Side-chain substitutions in a nanobody directed at a fission yeast putative uridine kinase

The target was putative uridine kinase C227.14 from Schizosaccharomyces pombe.

Target sequence: MALQVDAPDVSSYDELYNRAVELLKHQQRVLIGLAGGPGSGKSTLCAILAKAWNERFGSEIVKIIPMDGFHYSLEELDRFDNPEKARALRGAEWTFDADLFYSLVRLMKKITDRELYAPSFDHAIGDPVVDDICVEPKNRILIFEGNYLLLNKPPWSDACKLYDIKAYLPVEHSVARARVAHRHLVSGLCATEEEAIERTDRNDMINLTFVEKNMVTPDIVLQQLRLKTVKTSSL

Starting nanobody, numbered sequentially along the chain: QWQLVESGGGLVQAGGSLRLSCTASGFTFSRYYMGWYRQTAGNEREWVAFITLGGKTTYADSVKGRFTISRDNAKNTVYLQMNSLKPEDTAVYYCAAVPYEGDYDYWGQGTPVTVSS

The predicted pose of the binder on its target:
Amino acid sequence: MALQVDAPDVSSYDELYNRAVELLKHQQRVLIGLAGGPGSGKSTLCAILAKAWNERFGSEIVKIIPMDGFHYSLEELDRFDNPEKARALRGAEWTFDADLFYSLVRLMKKITDRELYAPSFDHAIGDPVVDDICVEPKNRILIFEGNYLLLNKPPWSDACKLYDIKAYLPVEHSVARARVAHRHLVSGLCATEEEAIERTDRNDMINLTFVEKNMVTPDIVLQQLRLKTVKTSSL
Amino acid sequence: QWQLVESGGGLVQAGGSLRLSCTASGFTFSRYYMGWYRQTAGNEREWVAFITLGGKTTYADSVKGRFTISRDNAKNTVYLQMNSLKPEDTAVYYCAAVPYEGDYDYWGQGTPVTVSS
């Protein structure tokens, strides 16, 4: 007996998959820079794509490297000229260690025959964790995902020269605003809806606008993830 | 100005040990992977070992279990402890700040190691 459920429609992203697989015929590793502002849903999309593509390929060919791991630590932010401002505006471009990010993109592009490591971000601790993401030779498609991956400002723009594919996930501002404010409430960062909206407007929406105004031209503009109805054979 | 200075090489009998050092200056040492490479006459430089920012290590198969890379960020120094040396380990050993390996400006002068049979 089949039941109908909603599932992500990953077929919209077949162009991106096919470009990456075609490049793998000629090179060991393919780097995808996938940008989207706060509230774009880029992290969720990347997770869904990695799962689907790894299943389709039959191995863990895809590894995701979130830009979140490249935040300056809270200790590092405390050494800025205005630490209170740096903490309050964490998530702005200048609160990320862009030089370290560029260095690791270069490393991952150049060295494909051994294990390498990238930092992650631990939301429970609220800080980056050094060497937490292992990149192995079998991970032939690396998806770097984050707000500023396509920013037209060095060293972000230097990293763009190394991505084989530049992808951008646009989002309507009202959708982004609602998503980010909800996330602030659910995470406990904000106690009220009013506080969450105010924080979103003073930080996340400014960062979204900054990205939109200062990005290099992407190779592919992605659609927002859609659901489709599918039947299941076991439920 | 970036500078890498290797030391500790020399002549040693097969089965013996050496400890190489590489002292760095002119850059923020703690923000780079460090690596050791080696080269014999007429051949390309060969990767030997890497050490990450957080101290994780990776080795070429030919040296795994015999060589140990380590770093001391306070001294801007990376080490290669080489044990159970074989004549095949004879080479000039270089350190490098990764990912800038392969750019002449980021290599040291090297330290020669000779392993006699």

All structures and changes in binding described here came from computational modelling, and none was measured.

1. The first design combined Y33Q, F50K, P99Y and E101S. In the starting binder, Y33 lay against target L104 and L107 and hydrogen-bonded to the backbone of Y117. Binder F50 rested on target I111 and R114, P99 on S103 and R106, and E101 on K110. The mutant was predicted to bind far less avidly than the starting nanobody, which remained the running best. It could not be placed reliably on the target, so its contacts were unknown. Putting polar groups where aromatic rings had covered hydrophobic residues was a plausible cause, although no single substitution could be blamed.

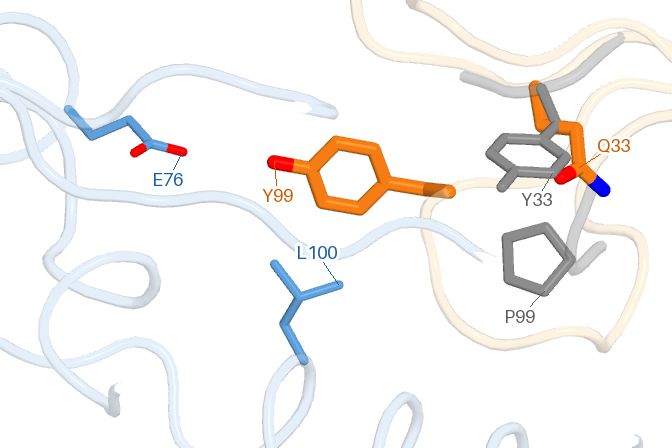
P99Y and Y33Q with target E76 and L100, the earlier binder superposed on the new pose (old side chains gray, new ones orange, target residues blue). The close-ups each come from a single predicted structure, whose polar contacts are dashed; the discussion ignores those that don't recur across predictions.

2. The next design paired L53W in CDR2 with D103E in CDR3. Binder L53 had touched target L100, while D103 had no persistent partner. In the model, the variant looked like a worse binder than the running best, though with some doubt, and it was set aside. W53 reached target L104 and P119 as well as L100, and E103 stayed unengaged. The broader contact did not explain the probable loss.

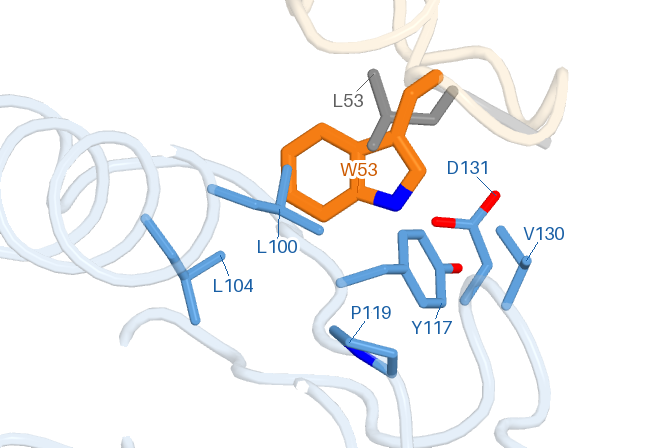
L53W among target L100, L104, Y117, P119, V130 and D131.

3. L53W was then combined with T58I, V98I and E101P. Binder L53 had rested on target L100, V98 on L107 and E101 on K110, while T58 had only grazed R114 and E115. Per the model, the set probably boosted affinity, and it became the running best. W53 again covered target L100, L104 and P119, and I58 settled against E115 and Y117. In CDR3, I98 lightly touched target L107 and I111, P101 had no lasting contact, and Y100 loosened from target R106. Better packing by CDR2 may have outweighed this looser CDR3, but the contributions were not separated.

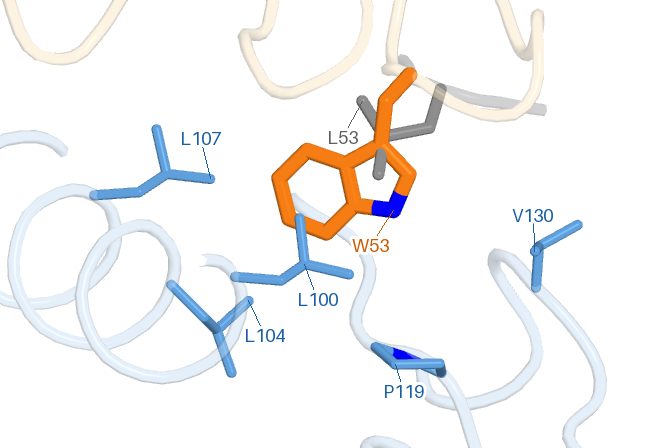
L53W beside target L100, L104, L107, P119 and V130.

4. S30R, A97T and Y100E were introduced together. Binder S30 and A97 had no stable contacts, and Y100 had brushed target R106 and K110. Per the model, the substitutions probably left recognition about the same, and they were not retained. R30 formed salt bridges with target E76 and D97, while E100 paired with target K110 and made a backbone hydrogen bond to R106. These complementary charges brought no evident net gain, perhaps because exposed ion pairs must compete with water.

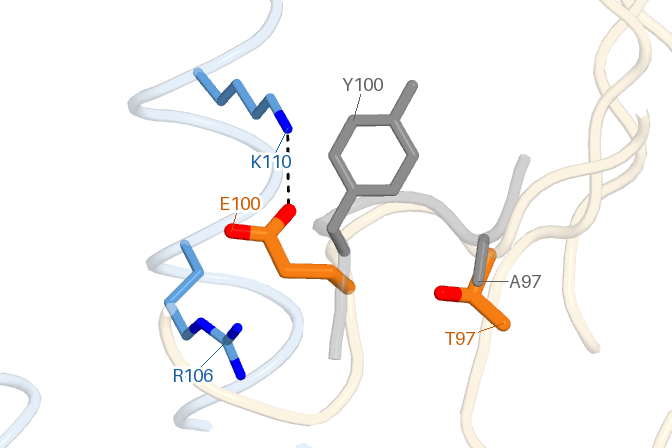
Y100E and A97T, shown with target R106 and K110.

5. Y100E was next paired with F50W. Binder F50 had lain against target I111, R114 and L116, and Y100 had skimmed R106 and K110. The mutant was expected to bind slightly less avidly than the running best and was dropped. E100 made the same bonds as in design 4, and W50 met the same residues as the phenylalanine. The larger ring may have added bulk without useful new packing.

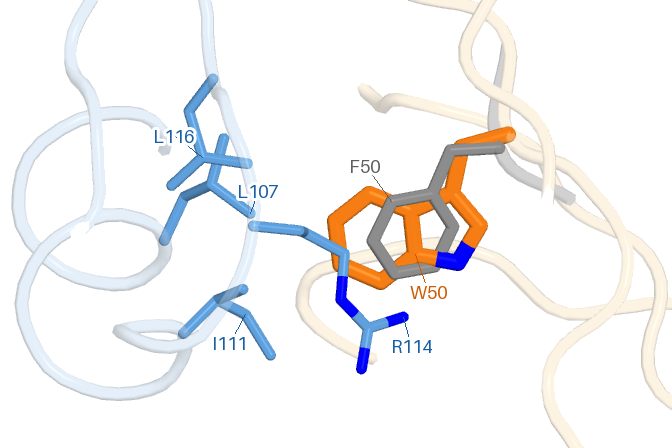
F50W with target L107, I111, R114 and L116.

6. Y100E, G102T and D103G altered CDR3 alone. Binder Y100 had been in marginal contact with target R106 and K110, as had G102 with R106, while D103 had formed a salt bridge with R106. The variant looked like a better binder in the model and became the running best. E100 again bonded to target K110 and, through the backbone, to R106. T102 had no steady partner, and G103 only grazed target R106. Since Y100E had brought no gain in earlier combinations, its neighbours probably mattered, possibly because glycine at 103 let the loop settle more easily.

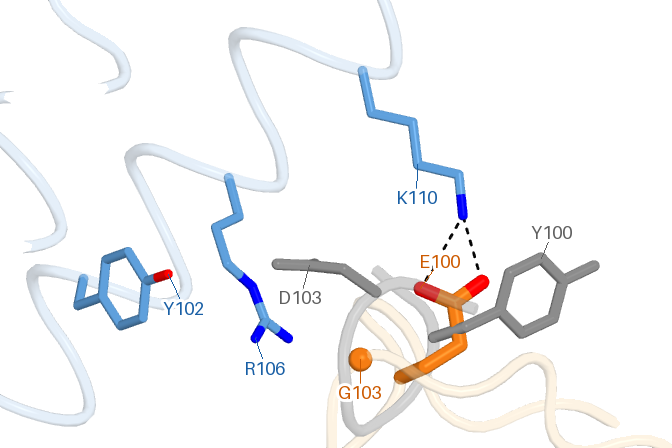
Binder Y100E and D103G with target Y102, R106 and K110.

7. The single substitution K56G removed a CDR2 side chain that had rested on target Y117 and D131. Per the model, it probably lowered affinity, and K56 was kept. G56 made a backbone hydrogen bond to target D131, but binder G54 lost its own, and P99 parted from target S103. New contacts from binder R31 to target D99 and S103 did not compensate. Lysine likely suited this site by laying its aliphatic stem against the tyrosine and its charge near the aspartate.

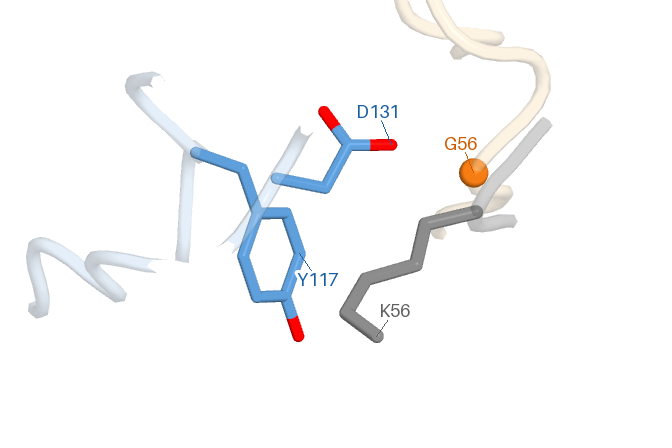
K56G next to target Y117 and D131.

8. I98F was combined with the reversions T102G and G103D. Binder I98 had lightly touched target L107 and I111, T102 had been free, and G103 had grazed R106. Per the model, the combination probably impaired recognition, and it was discarded. F98 leaned on target I111 and G102 made a backbone hydrogen bond to R106, but D103 did not recover its salt bridge. Either the bulk at 98 or the loss of glycine at 103 could have been responsible.

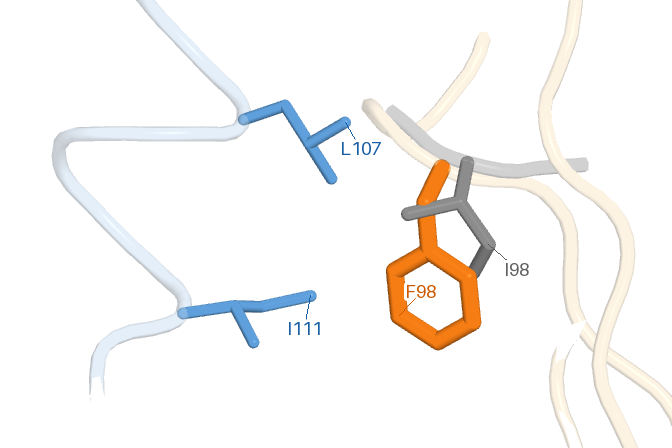
I98F with target L107 and I111.

9. S30R, W53F and I58Q followed. Binder S30 had been unengaged, W53 had contacted target F70, L100 and L104, and I58 had covered E115 and Y117. The mutant was predicted to bind much as the running best did and was not adopted. R30 paired with target E76 and D97, and neighbouring R31 gained a salt bridge to target D99. F53 kept both target leucines. Q58 left target Y117, lying against R114 and E115 and hydrogen-bonding to the E115 backbone. Gains in CDR1 may have offset lost hydrophobic packing.

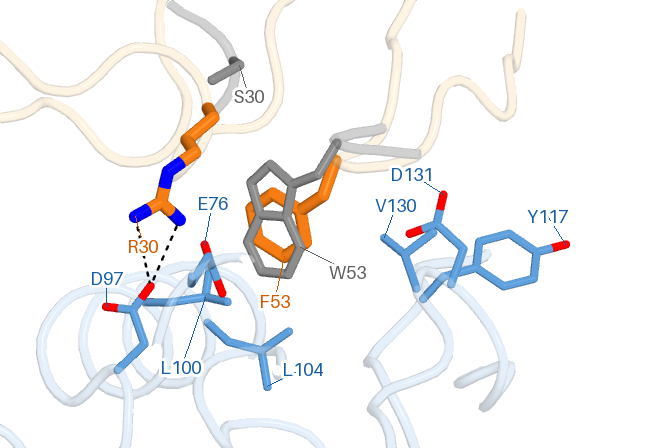
W53F and S30R with target E76, D97, L100, L104, Y117, V130 and D131.

10. W53L alone restored the original leucine where tryptophan had met target F70, L100 and L104. As modelled, the variant looked like neither a better nor a worse binder, so the running best stood. L53 shifted to target V130, binder Y33 and F50 lost contact with target L116, and I58 exchanged target Y117 for R114. The large indole was apparently dispensable.

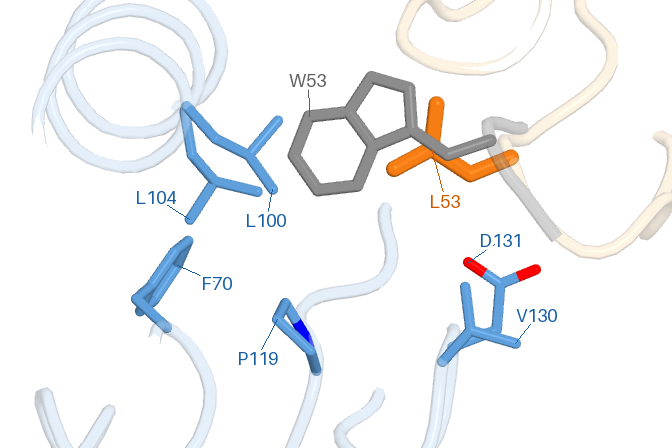
W53L among target F70, L100, L104, P119, V130 and D131.

11. S30R and W53F were next joined by T102G. Of the replaced residues, only W53 had engaged the target steadily, at F70, L100 and L104. Per the model, these substitutions probably raised affinity, and all were carried forward. R30 formed a salt bridge with target D97, F53 rested on L100 and L104, and G102 remained free. Binder R31 gained a salt bridge to target D99 and a backbone hydrogen bond to S103, while G54 lost its bond to target D131. Comparison with design 9 suggested that keeping I58, restoring G102, or both made the difference.

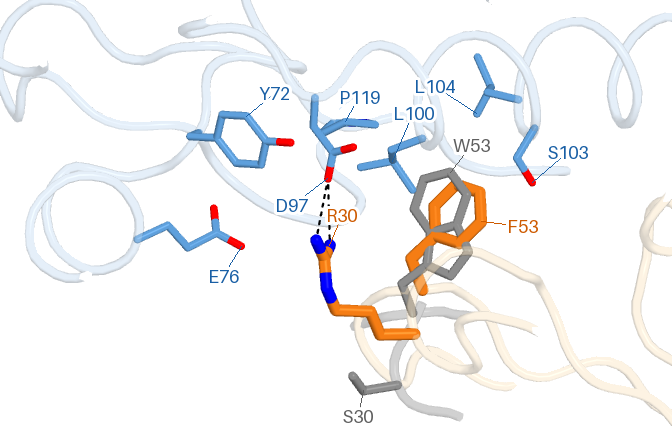
W53F and S30R with target Y72, E76, D97, L100, S103, L104 and P119.

12. I58H, G103D and Y106H were made together. Binder I58 had lain on target E115 and Y117, G103 had brushed target R106, and Y106 had no regular partner. Per the model, the set probably impaired recognition, and it was not kept. H58 retained only target E115, and neither D103 nor H106 engaged. Binder F50 lost its packing against target I111, as did T52 against Y117 and D131, although Y32 and G54 gained hydrogen bonds. A general loosening of CDR2 was a likely contributor.

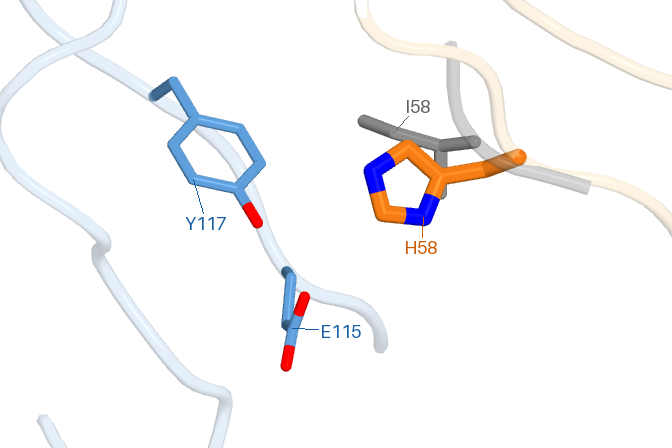
I58H beside target E115 and Y117.

13. F53W was combined with A96V and G103D. Binder F53 had covered target L100 and L104, A96 had no stable contact, and G103 had skimmed R106. The mutant was expected to bind far less avidly than the running best, which was retained. W53 touched the same leucines, and V96 and D103 made no lasting contact, so the contacts did not explain the loss. An effect on CDR3 conformation was one possibility.

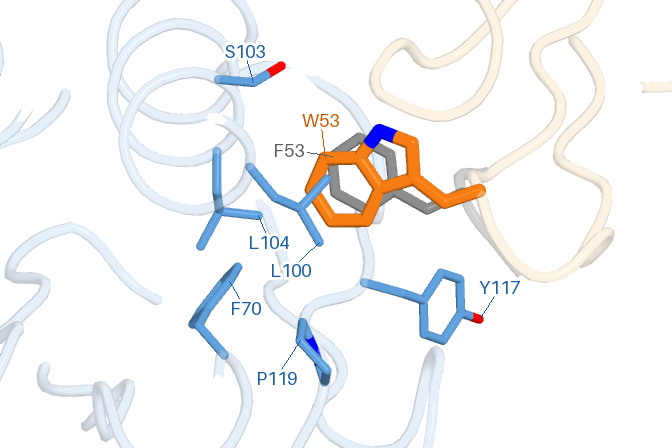
F53W with target F70, L100, S103, L104, Y117 and P119.

14. Y33L, T52A and K56E changed residues clustered around target Y117. Binder Y33 had hydrogen-bonded to its backbone and lain against target L107 and L116. T52 and K56 had both touched target Y117 and D131, with T52 hydrogen-bonding to D131. The variant looked like a far worse binder in the model and was rejected. No dependable binding geometry emerged. The substitutions removed hydrogen-bonding groups and introduced an acid where lysine had faced target D131, any of which could have contributed.

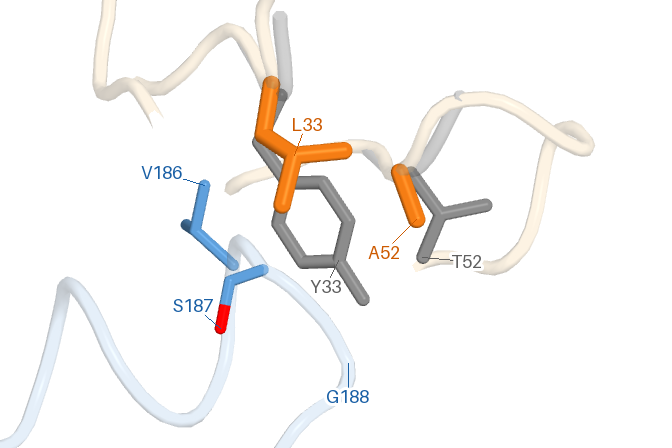
Y33L and T52A with target V186, S187 and G188, the earlier binder superposed on the new pose.

Design 11 was the best overall and was predicted to bind far better than the start, with a confidently modelled interface. It carried S30R, L53F, T58I, V98I, Y100E, E101P and D103G.

Final sequence: QWQLVESGGGLVQAGGSLRLSCTASGFTFRRYYMGWYRQTAGNEREWVAFITFGGKTIYADSVKGRFTISRDNAKNTVYLQMNSLKPEDTAVYYCAAIPEPGGYDYWGQGTPVTVSS

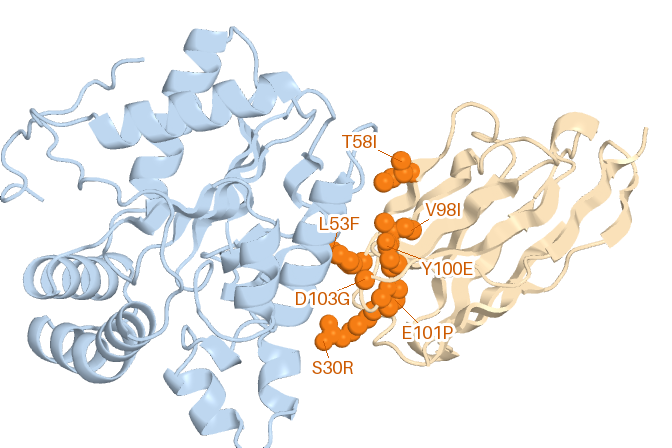
The final complex, with the target pale blue, the binder pale orange and side chains that differ from the start as orange spheres.

The predictions favored a binder that covered the target's hydrophobic surface from L100 to Y117 with aromatic and aliphatic side chains. Binder Y33 and F50 lay at its centre, supported by W47, F53, I58, I98 and P99, with some latitude in size at position 53. Around this core, the favored polar residues complemented the target: arginines at 30 and 31 for D97 and D99, threonine at 52 and lysine at 56 for D131, and glutamate at 100 for R106 and K110. Only the value of K56 was shown by a single substitution.

The predictions argued against removing that lysine and, less directly, against replacing Y33 or F50, or placing histidine at 58 or phenylalanine at 98. Glycine was favored at 103, since every design restoring aspartate fared worse, though always alongside other changes. Larger rings and additional salt bridges did not by themselves ensure better predicted binding.